# A nanobody against a putative type III secretion chaperone from Ichthyocystis

Target, the putative type III secretion system chaperone (possibly one domain of it): MDDVVVQWFEEEKRQLDELSASVELTDDAVEVLYSIALNFWENKQFQKAADTYALVFMARPHNPKYLDAMARCRYDMGDYEKAVVLYSYAGTSGGDPATFLLRAAQCYLMMGHVDRAYSMIKYVVEGAKVDPSFVPKDVLPQAIAILKLLDVEREKLLSAKNKSSSAGIKKDRKK

Starting nanobody, numbered sequentially along the chain: DVQLVESGGGLVQPGGSLRLSCAASESLDDFPYMAWYRQGPGEQRELVAVIDIFGFTKYADSVKGRFTISRDNAKNMVYLLMSNLRPEDTAVYYCNRPGLRPWGQGTQVTVSS

In silico complex, binder last:
């Protein structure tokens, strides 16, 4: 599953690398494309937004702002697998890793991957304890709140498991 | 806490290659980022390469095209393949998670003619 989506992303990058030698858009032209895509997204025309973001990606494949917008569009389309790949790449490409880990964790929650979401949120919170500048001021409270909620849900699951579990106690998660 | 043990360093001639290994005490499936750093004599530790859980990578400009970071989640291993080594690559190399400490012992790489 993750491998299929990663292969999709790597194929998109490979096709771009083959094209990039022939295309040189100005930063202003790319910002116009981005604004068009954002307008489609704001009007809930998510497929048109996604198609326009693909052009932005082809022109600037490593820009974290554009990767974030593309990922948010995929999130709103319900394509959480692609959204999480794009968020992870945004963090690797020089974006703020704590912000994009938080967003990726939210994608995993929507896909029912609670343990992975927990690990990512815990990483953000622990990173802030080691280096407060690792995590932006507006991100840390959100991460702590989510971690606290996930801790409560884990305690509920452990308590239900100790009382002999029923089939209805499983977290509502999609594989 | 997670323990990371670096190995594979050594003495090599300029133009040579080495593969560094990083063994993790816990599953790497939950580690969003793993990285190699290096610290030369009298220098600050610098980021060399980073890899995420999907295999996406980023490299310092000084090593791009010569070094390759990889991860094997099934074996809980992270690797750094270093090719076309130069004397300025001489350093202690560390494996770690960006934003987290403590550091391990590292592995010494010495490139000399």
């Amino acid at each position: 599953m993750d491998d299929v989506v990663v292969q999709w992303f790597e194929e998109e990058k490979r096709q771009l690398d083959e094209l990039s030698a022939s295309v040189e858009l100005t930063d202003d032209a790319v910002e116009v494309l981005y604004s068009i895509a954002l307008n489609f997204w704001e009007n809930k025309q998510f497929q048109k937004a996604a198609d326009t973001y693909a052009l932005v990606f082809m022109a600037r494949p490593h820009n974290p702002k554009y990767l974030d917008a593309m990922a948010r569009c995929r999130y709103d389309m319900g394509d959480y697998e692609k959204a999480v790949v794009l968020y992870s790449y945004a963090g690797t490409s020089g974006g703020d890793p704590a912000t994009f880990l938080l967003r990726a964790a939210q994608c995993y929650l929507m896909m029912g991957h609670v343990d992975r979401a927990y690990s990512m949120i815990k990483y953000v919170v622990e990173g802030a304890k080691v280096d407060p500048s690792f995590v932006p001021k507006d991100v840390l409270p959100q991460a702590i709140a989510i971690l606290k909620l996930l801790d409560v849900e884990r305690e509920k699951l452990l308590s239900a498991k100790n009382k002999s579990s029923s089939a209805g106690i499983k977290k509502d998660r999609k594989k | 806490d997670v323990q990371l043990v670096e190995s594979g360093g050594g003495l090599v001639q300029p133009g040579g290659s080495l593969r560094l290994s990083c063994a993790a005490s816990e599953s790497l499936d939950d580690f969003p980022y793993m990285a190699w750093y290096r610290q030369g004599p009298g220098e600050q530790r610098e980021l060399v390469a980073v890899i995420d859980i999907f295999g996406f990578t980023k490299y310092a400009d000084s090593v791009k095209g010569r070094f390759t970071i990889s991860r094997d989640n099934a074996k809980n291993m992270v690797y750094l393949l270093m090719s076309n080594l130069r004397p300025e690559d001489t350093a202690v190399y560390y494996c770690n998670r960006p934003g987290l400490r403590p550091w391990g012992q590292g592995t010494q790489v010495t490139v000399s003619s």

All structures and outcomes described here were computational predictions, and none was a laboratory measurement.

## Nonpolar contacts of the three loops

In the first round, the CDR1 mutation P32L weakened predicted affinity. The binder's proline had rested against target L101 and Y123, whereas the leucine variant could not be placed with confidence. Leucine is just as suited to nonpolar neighbors, so the loss may have reflected its greater reach or the removal of proline's restraint on the loop.

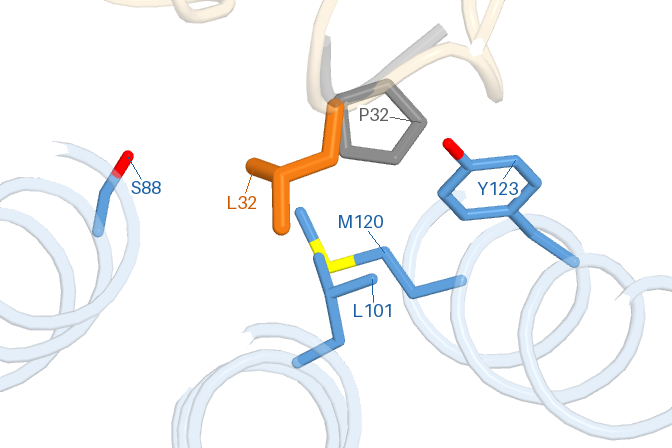
P32L laid onto the earlier pose near target L101, M120 and Y123, with the old side chain gray, the new one orange and target residues blue. Each close-up shows one of several predicted models, with close polar atoms joined by dashes; the text follows the consensus of the predictions, so the two can differ.

F54K, in CDR2, was predicted to fall far below the running best, which was still the starting design. The phenylalanine had lain against target D2, V6, V84, V85 and S88, and no reliable binding mode emerged with lysine. A charge is costly to bury among three valines, and the nearby aspartate apparently offered too little in return.

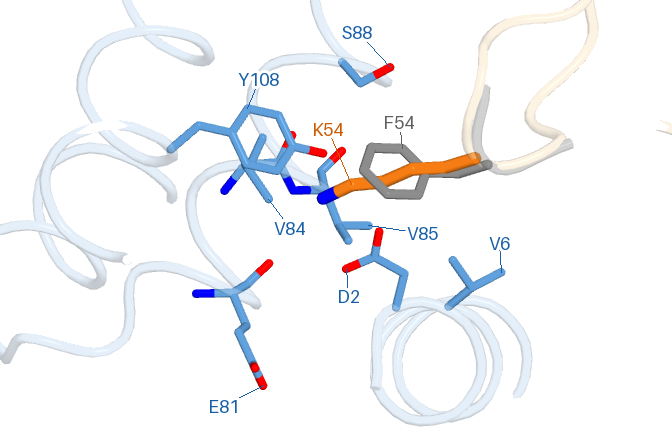
F54K laid onto the earlier pose near target D2, V6, V84, V85 and S88.

With G99P in CDR3, computed affinity improved, and the variant became the running best. Glycine had only grazed target G127 and F134, but the proline ring settled against both and against D131. Added nonpolar surface and a stiffer loop probably outweighed the loss of a hydrogen bond from binder Y33 to the backbone of target S88.

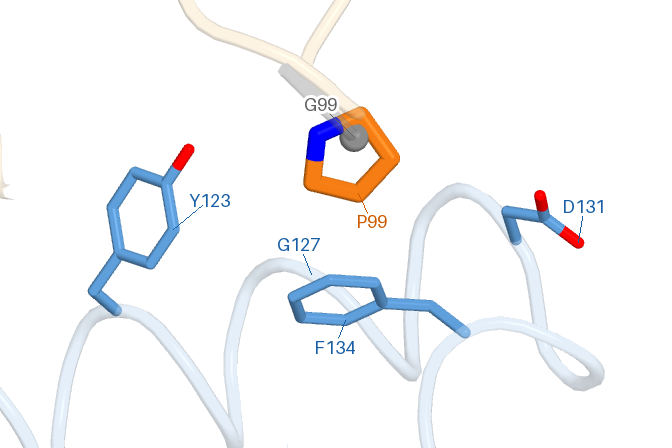
G99P beside target G127, D131 and F134.

The next round combined D30L and F31L in CDR1 with G55S in CDR2, for a predicted gain in affinity, and all three were carried forward. Binder D30 had formed a hydrogen bond with target S119. Leucine instead leaned on target D115 and R116, presumably on their carbon portions, while binder P32 gained contact with target M120. Positions 31 and 55 had no consistent target contact before or after. The visible changes lay in CDR1, but the credit could not be divided among the mutations.

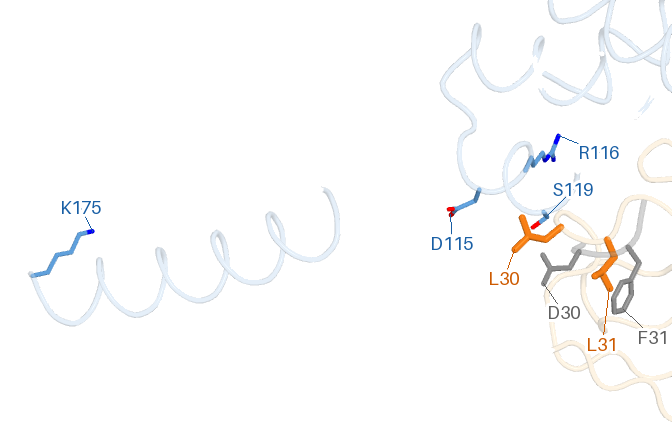
D30L and F31L near target D115, R116 and S119.

## CDR1 and its neighbors around target L101 and Y123

The binder with D29W and P32F was predicted to underperform the running best by a wide margin. D29 had only brushed target R116, while P32 had fitted against target L101, M120 and Y123. With two large aromatics in the loop, the model found no convincing placement. Crowding at position 32 would agree with the P32L result, although the tryptophan may also have contributed.

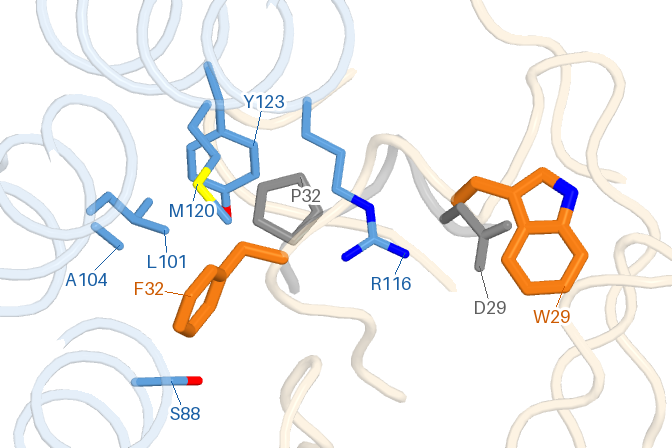
D29W and P32F laid onto the earlier pose near target L101, R116, M120 and Y123.

Y33L was expected to leave binding about as it was, and it was not kept. The tyrosine had touched target T92, P97, L101 and Y123, and leucine retained only the last two. This suggested that nonpolar contact with L101 and Y123 was the useful part, and that neither the ring nor its hydroxyl was essential.

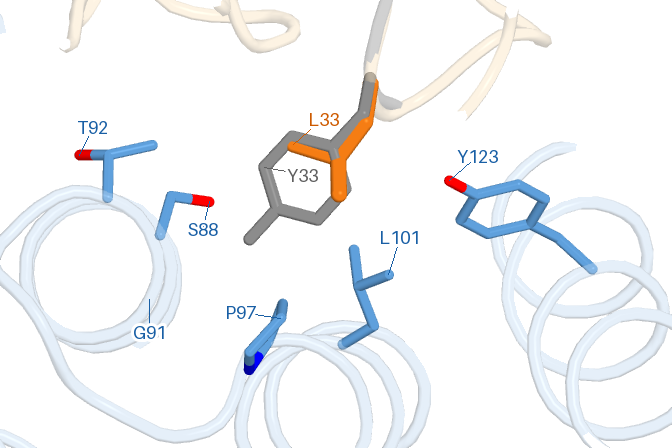
Y33L among target T92, P97, L101 and Y123.

Pairing P32A with D52S in CDR2 weakened predicted affinity. Alanine kept all three of the proline's partners, target L101, M120 and Y123. Serine preserved the aspartate's hydrogen bond to target S88 but lost its contact with T92, and binder D29 gained a backbone hydrogen bond to target R116. Such modest changes did not clearly explain the decline, though a more flexible CDR1 was one possibility.

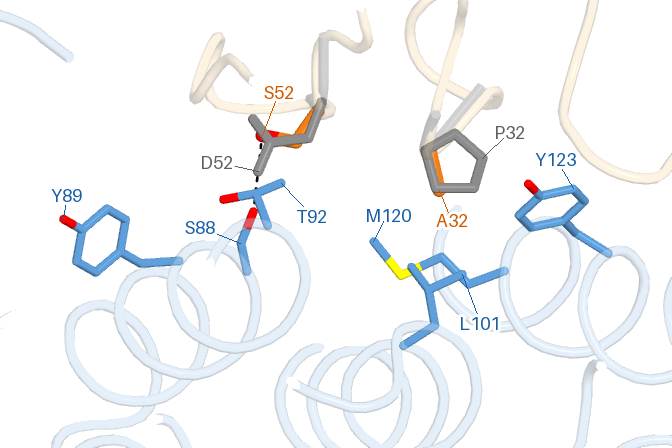
P32A and D52S near target S88, T92, L101, M120 and Y123.

Modelling of D52S together with P99L placed the variant far below the running best. Serine again held the bond to target S88 without reaching T92. Leucine at 99 touched only target F134, giving up G127 and D131. Binder I53 also lost target M120, and binder R101 lost target V130. The thinner CDR3 contact suggested that proline's shape mattered more than nonpolar bulk, but the serine's share was unknown.

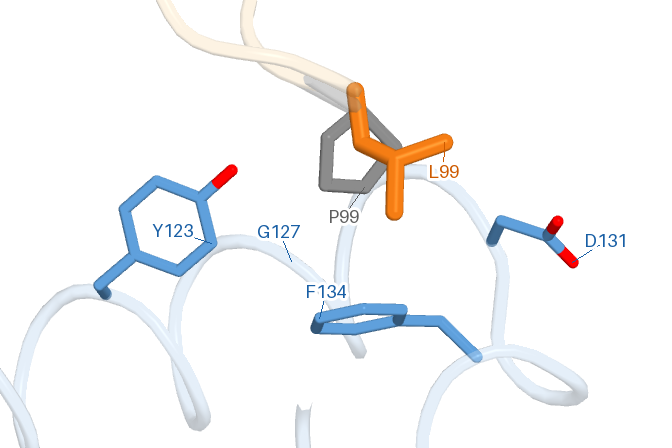
P99L near target G127, D131 and F134.

With Y33H and the CDR2 mutation K58R, computed affinity declined relative to the running best. Arginine turned lysine's glancing contact into a hydrogen bond to the backbone of target T92 and packing against T92 and S93, and binder F56 gained target V6. The more polar histidine, however, kept only target L101 of the tyrosine's four partners. Binder L30 lost target D115, and binder P32 and I53 both lost M120. The new hydrogen bond apparently did not make up for the looser packing.

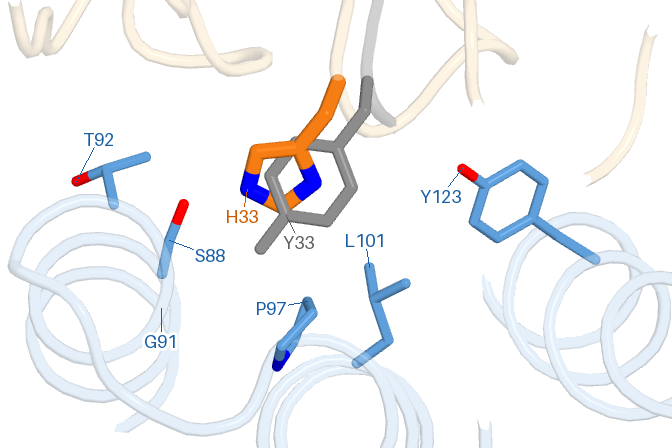
Y33H near target T92, P97, L101 and Y123.

The combination of Y33A and the CDR3 mutation P98G brought a large predicted loss in affinity, with no dependable model of the complex. Both original residues had engaged target Y123, the tyrosine by packing and the proline through a backbone hydrogen bond. Alanine removed most of one side chain and glycine freed the other loop's backbone, so the grip on Y123 may have suffered from two sides.

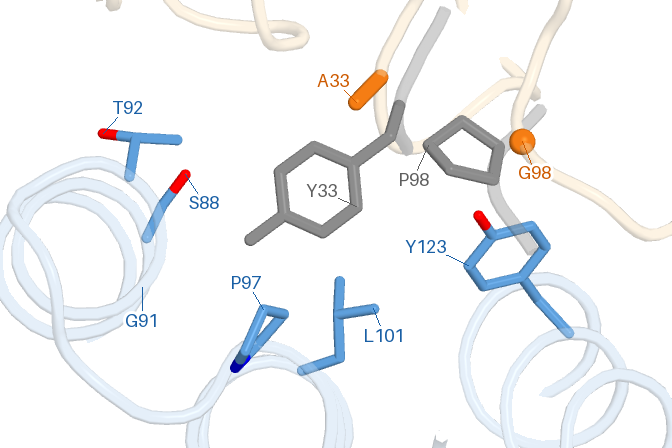
Y33A and P98G near target T92, P97, L101 and Y123.

## The CDR2 aromatics, the CDR3 prolines and the edges of the site

The binder with L30S, D52M and F54W was predicted to bind far more weakly than the running best, and its position on the target was uncertain. Serine removed the nonpolar side chain that had met target D115 and R116. Methionine and tryptophan added bulk around target S88, where the aspartate and the valine-facing phenylalanine had both sat. Overfilling CDR2 was plausible, but no single mutation could be blamed.

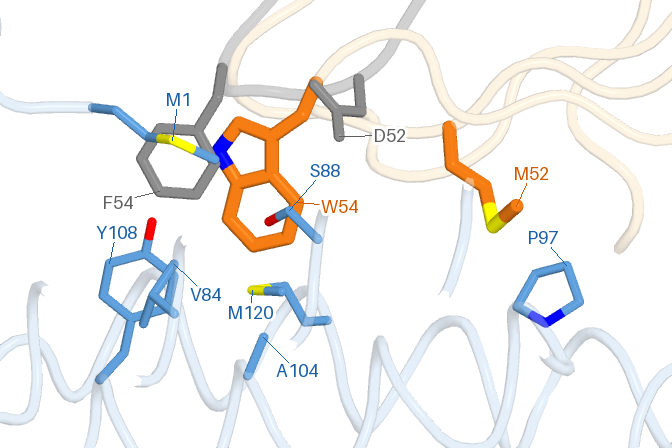
F54W and D52M near target V84, S88 and Y108.

Y33L, D52A and P98Y together were expected to weaken binding sharply. L33 touched target P97 and L101 and made a backbone hydrogen bond to Y123, while A52 gave up the hydrogen bond to S88 and barely reached S88 or T92. Y98 kept the backbone bond to target Y123, but binder P99 came away from G127 and D131, even as binder L100 gained G127. Binder L30 also lost target D115. Since Y33L alone had been neutral, a rearranged CDR3 was a reasonable, unproven suspect.

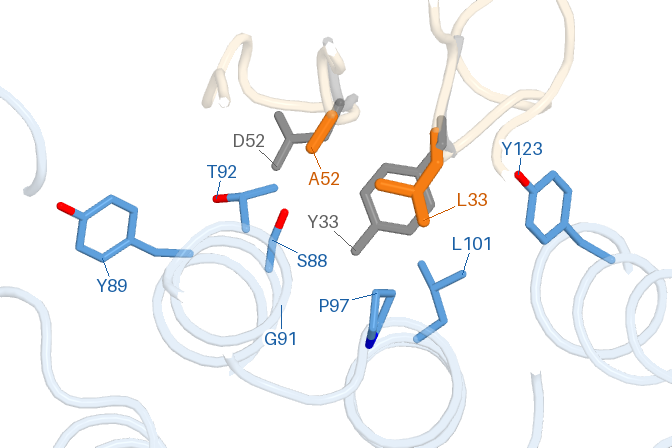
Y33L and D52A near target S88, T92, P97, L101 and Y123.

On its own, P98I weakened predicted affinity. Isoleucine retained the backbone hydrogen bond to target Y123 and added contact with target P97. Binder P99 gained Y123, and binder D52 exchanged packing on target T92 for a hydrogen bond. Against this, binder Y33 lost Y123 and binder L30 lost target D115. The proline's value therefore probably lay in shaping the loop, since keeping its hydrogen bond was not enough.

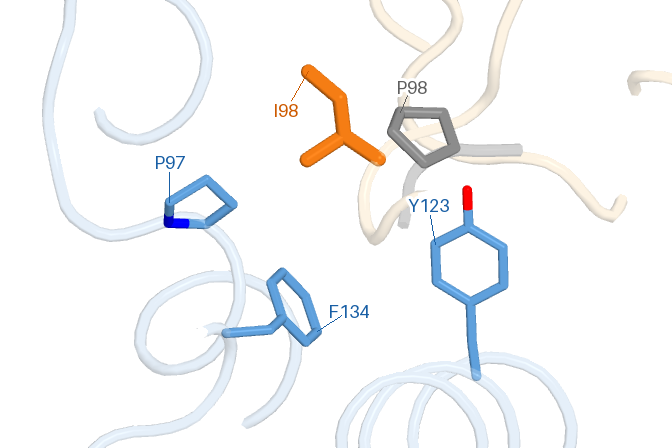
P98I beside target P97, Y123 and F134.

The prediction for F56W with P99T lay far below the running best, and no trustworthy binding mode was found. Binder F56 had been surrounded by target F9, V85, S88, Y89 and T92, a largely nonpolar and aromatic site that tryptophan may have overfilled. Threonine simultaneously removed the ring that had rested on target G127, D131 and F134. Either change could have accounted for the result.

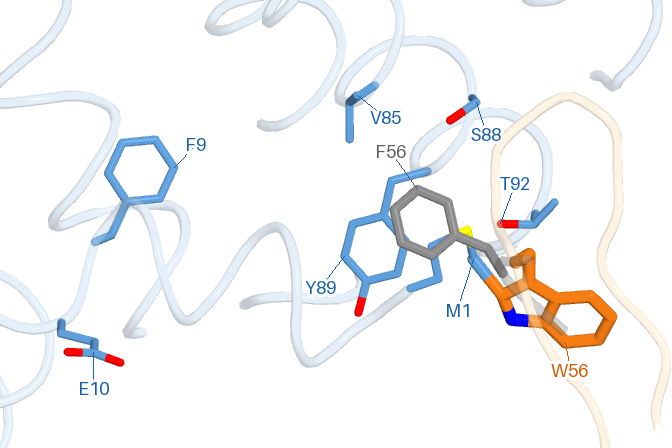
F56W near target F9, V85, S88, Y89 and T92.

With L30E, computed affinity declined. Glutamate lost the leucine's contacts with target D115 and R116 and only skimmed S119, while binder P32 lost target M120. An acid might seem a natural partner for R116, but no salt bridge appeared, and D115 may have repelled it. This isolated change supported a role for leucine in the earlier triple mutation.

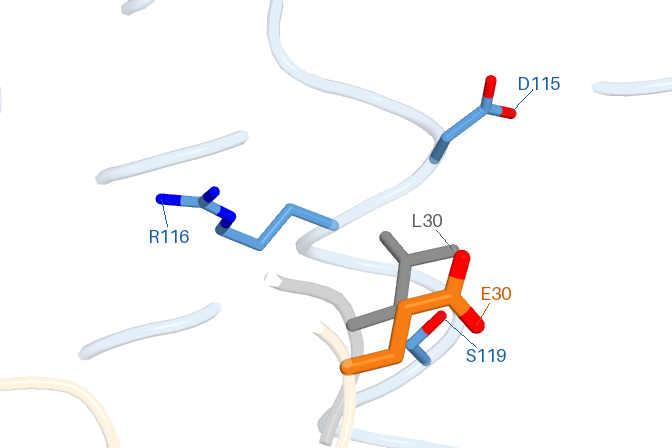
L30E near target D115, R116 and S119.

Y33F combined with F56L gave a large loss in predicted affinity. F33 kept only target L101, and L56 kept only target F9 out of five partners. Binder D52 also lost target T92, and binder I53 lost M120. Because position 33 had tolerated leucine, the underfilled site at 56 seemed the likelier cause, although the two mutations were not separated.

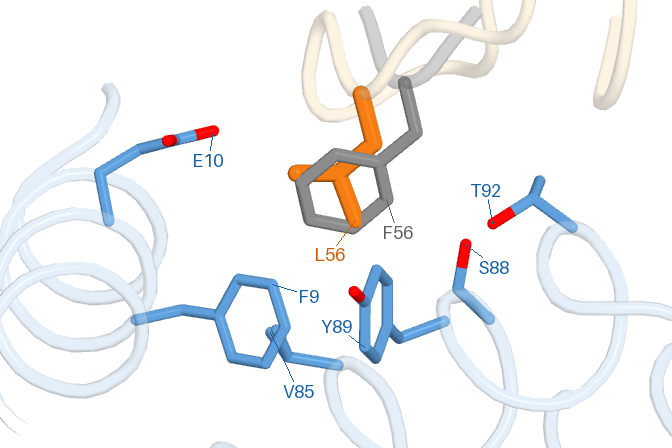
F56L near target F9, V85, S88, Y89 and T92.

The binder with P99Q alone was predicted to fall far short of the running best and could not be positioned confidently. A flexible, polar side chain had replaced the compact ring that met target G127, D131 and F134. Glycine in a target helix leaves room for a close approach, which proline seemed to exploit better than glycine, leucine, threonine or glutamine.

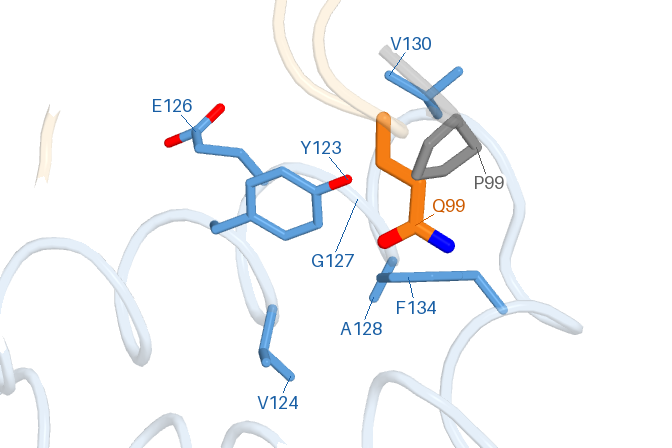
P99Q laid onto the earlier pose near target Y123, G127 and F134.

D52A with T57A, both in CDR2, was expected to improve binding, and this variant became the running best. Alanine at 52 surrendered the hydrogen bond to target S88 and scarcely touched S88 or T92, and position 57 had no lasting target contact in either form. In CDR1, binder D29 gained a salt bridge to target R116. Removing a partly buried charge at 52 may have helped, but the local contacts did not explain the gain. D52A had also appeared in a much poorer variant, so its benefit, if any, depended on the accompanying mutations.

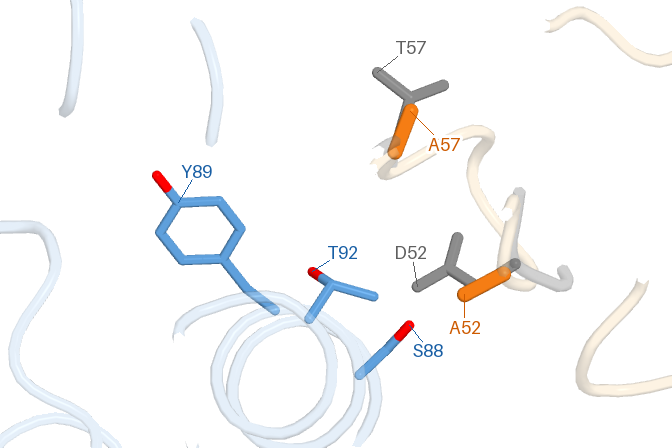
D52A and T57A near target S88, Y89 and T92.

## The assembled interface

The best design overall carried D30L, F31L, D52A, G55S, T57A and G99P. It was predicted to bind far better than the starting nanobody, and its interface was modelled with confidence.

Final sequence: DVQLVESGGGLVQPGGSLRLSCAASESLDLLPYMAWYRQGPGEQRELVAVIAIFSFAKYADSVKGRFTISRDNAKNMVYLLMSNLRPEDTAVYYCNRPPLRPWGQGTQVTVSS

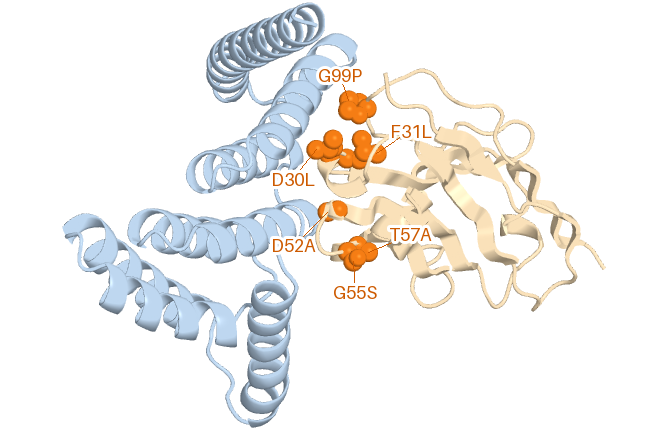
The whole final complex, with the target pale blue, the binder pale orange and side chains that differ from the start as orange spheres.

On this largely helical target surface, the predictions favored closely fitted nonpolar side chains on restrained loops. In CDR2, they favored phenylalanine at 54, against target V6, V84, V85 and S88, and at 56, against F9, V85, S88, Y89 and T92. Binder I53 supplied a backbone hydrogen bond to S88 and contact with target Y108, while position 52 could do without a hydrogen-bonding side chain.

In CDR1, they favored proline at 32 against target L101, M120 and Y123, and a sizeable hydrophobic residue at 33, either tyrosine or leucine. Leucine was preferred at 30, with binder D29 providing the salt bridge to target R116. In CDR3, they favored prolines at both 98 and 99, the first bonding through its backbone to target Y123 and the second lying against G127, D131 and F134. Binder R97, L100 and R101 completed that contact along target Y123, E126 and V130, but were never varied.

The predictions argued against replacing any of these three prolines, and against lysine at 54 or an acid at 30. Less directly, because other mutations accompanied them, they also disfavored resizing the CDR2 phenylalanines and putting alanine or histidine at 33.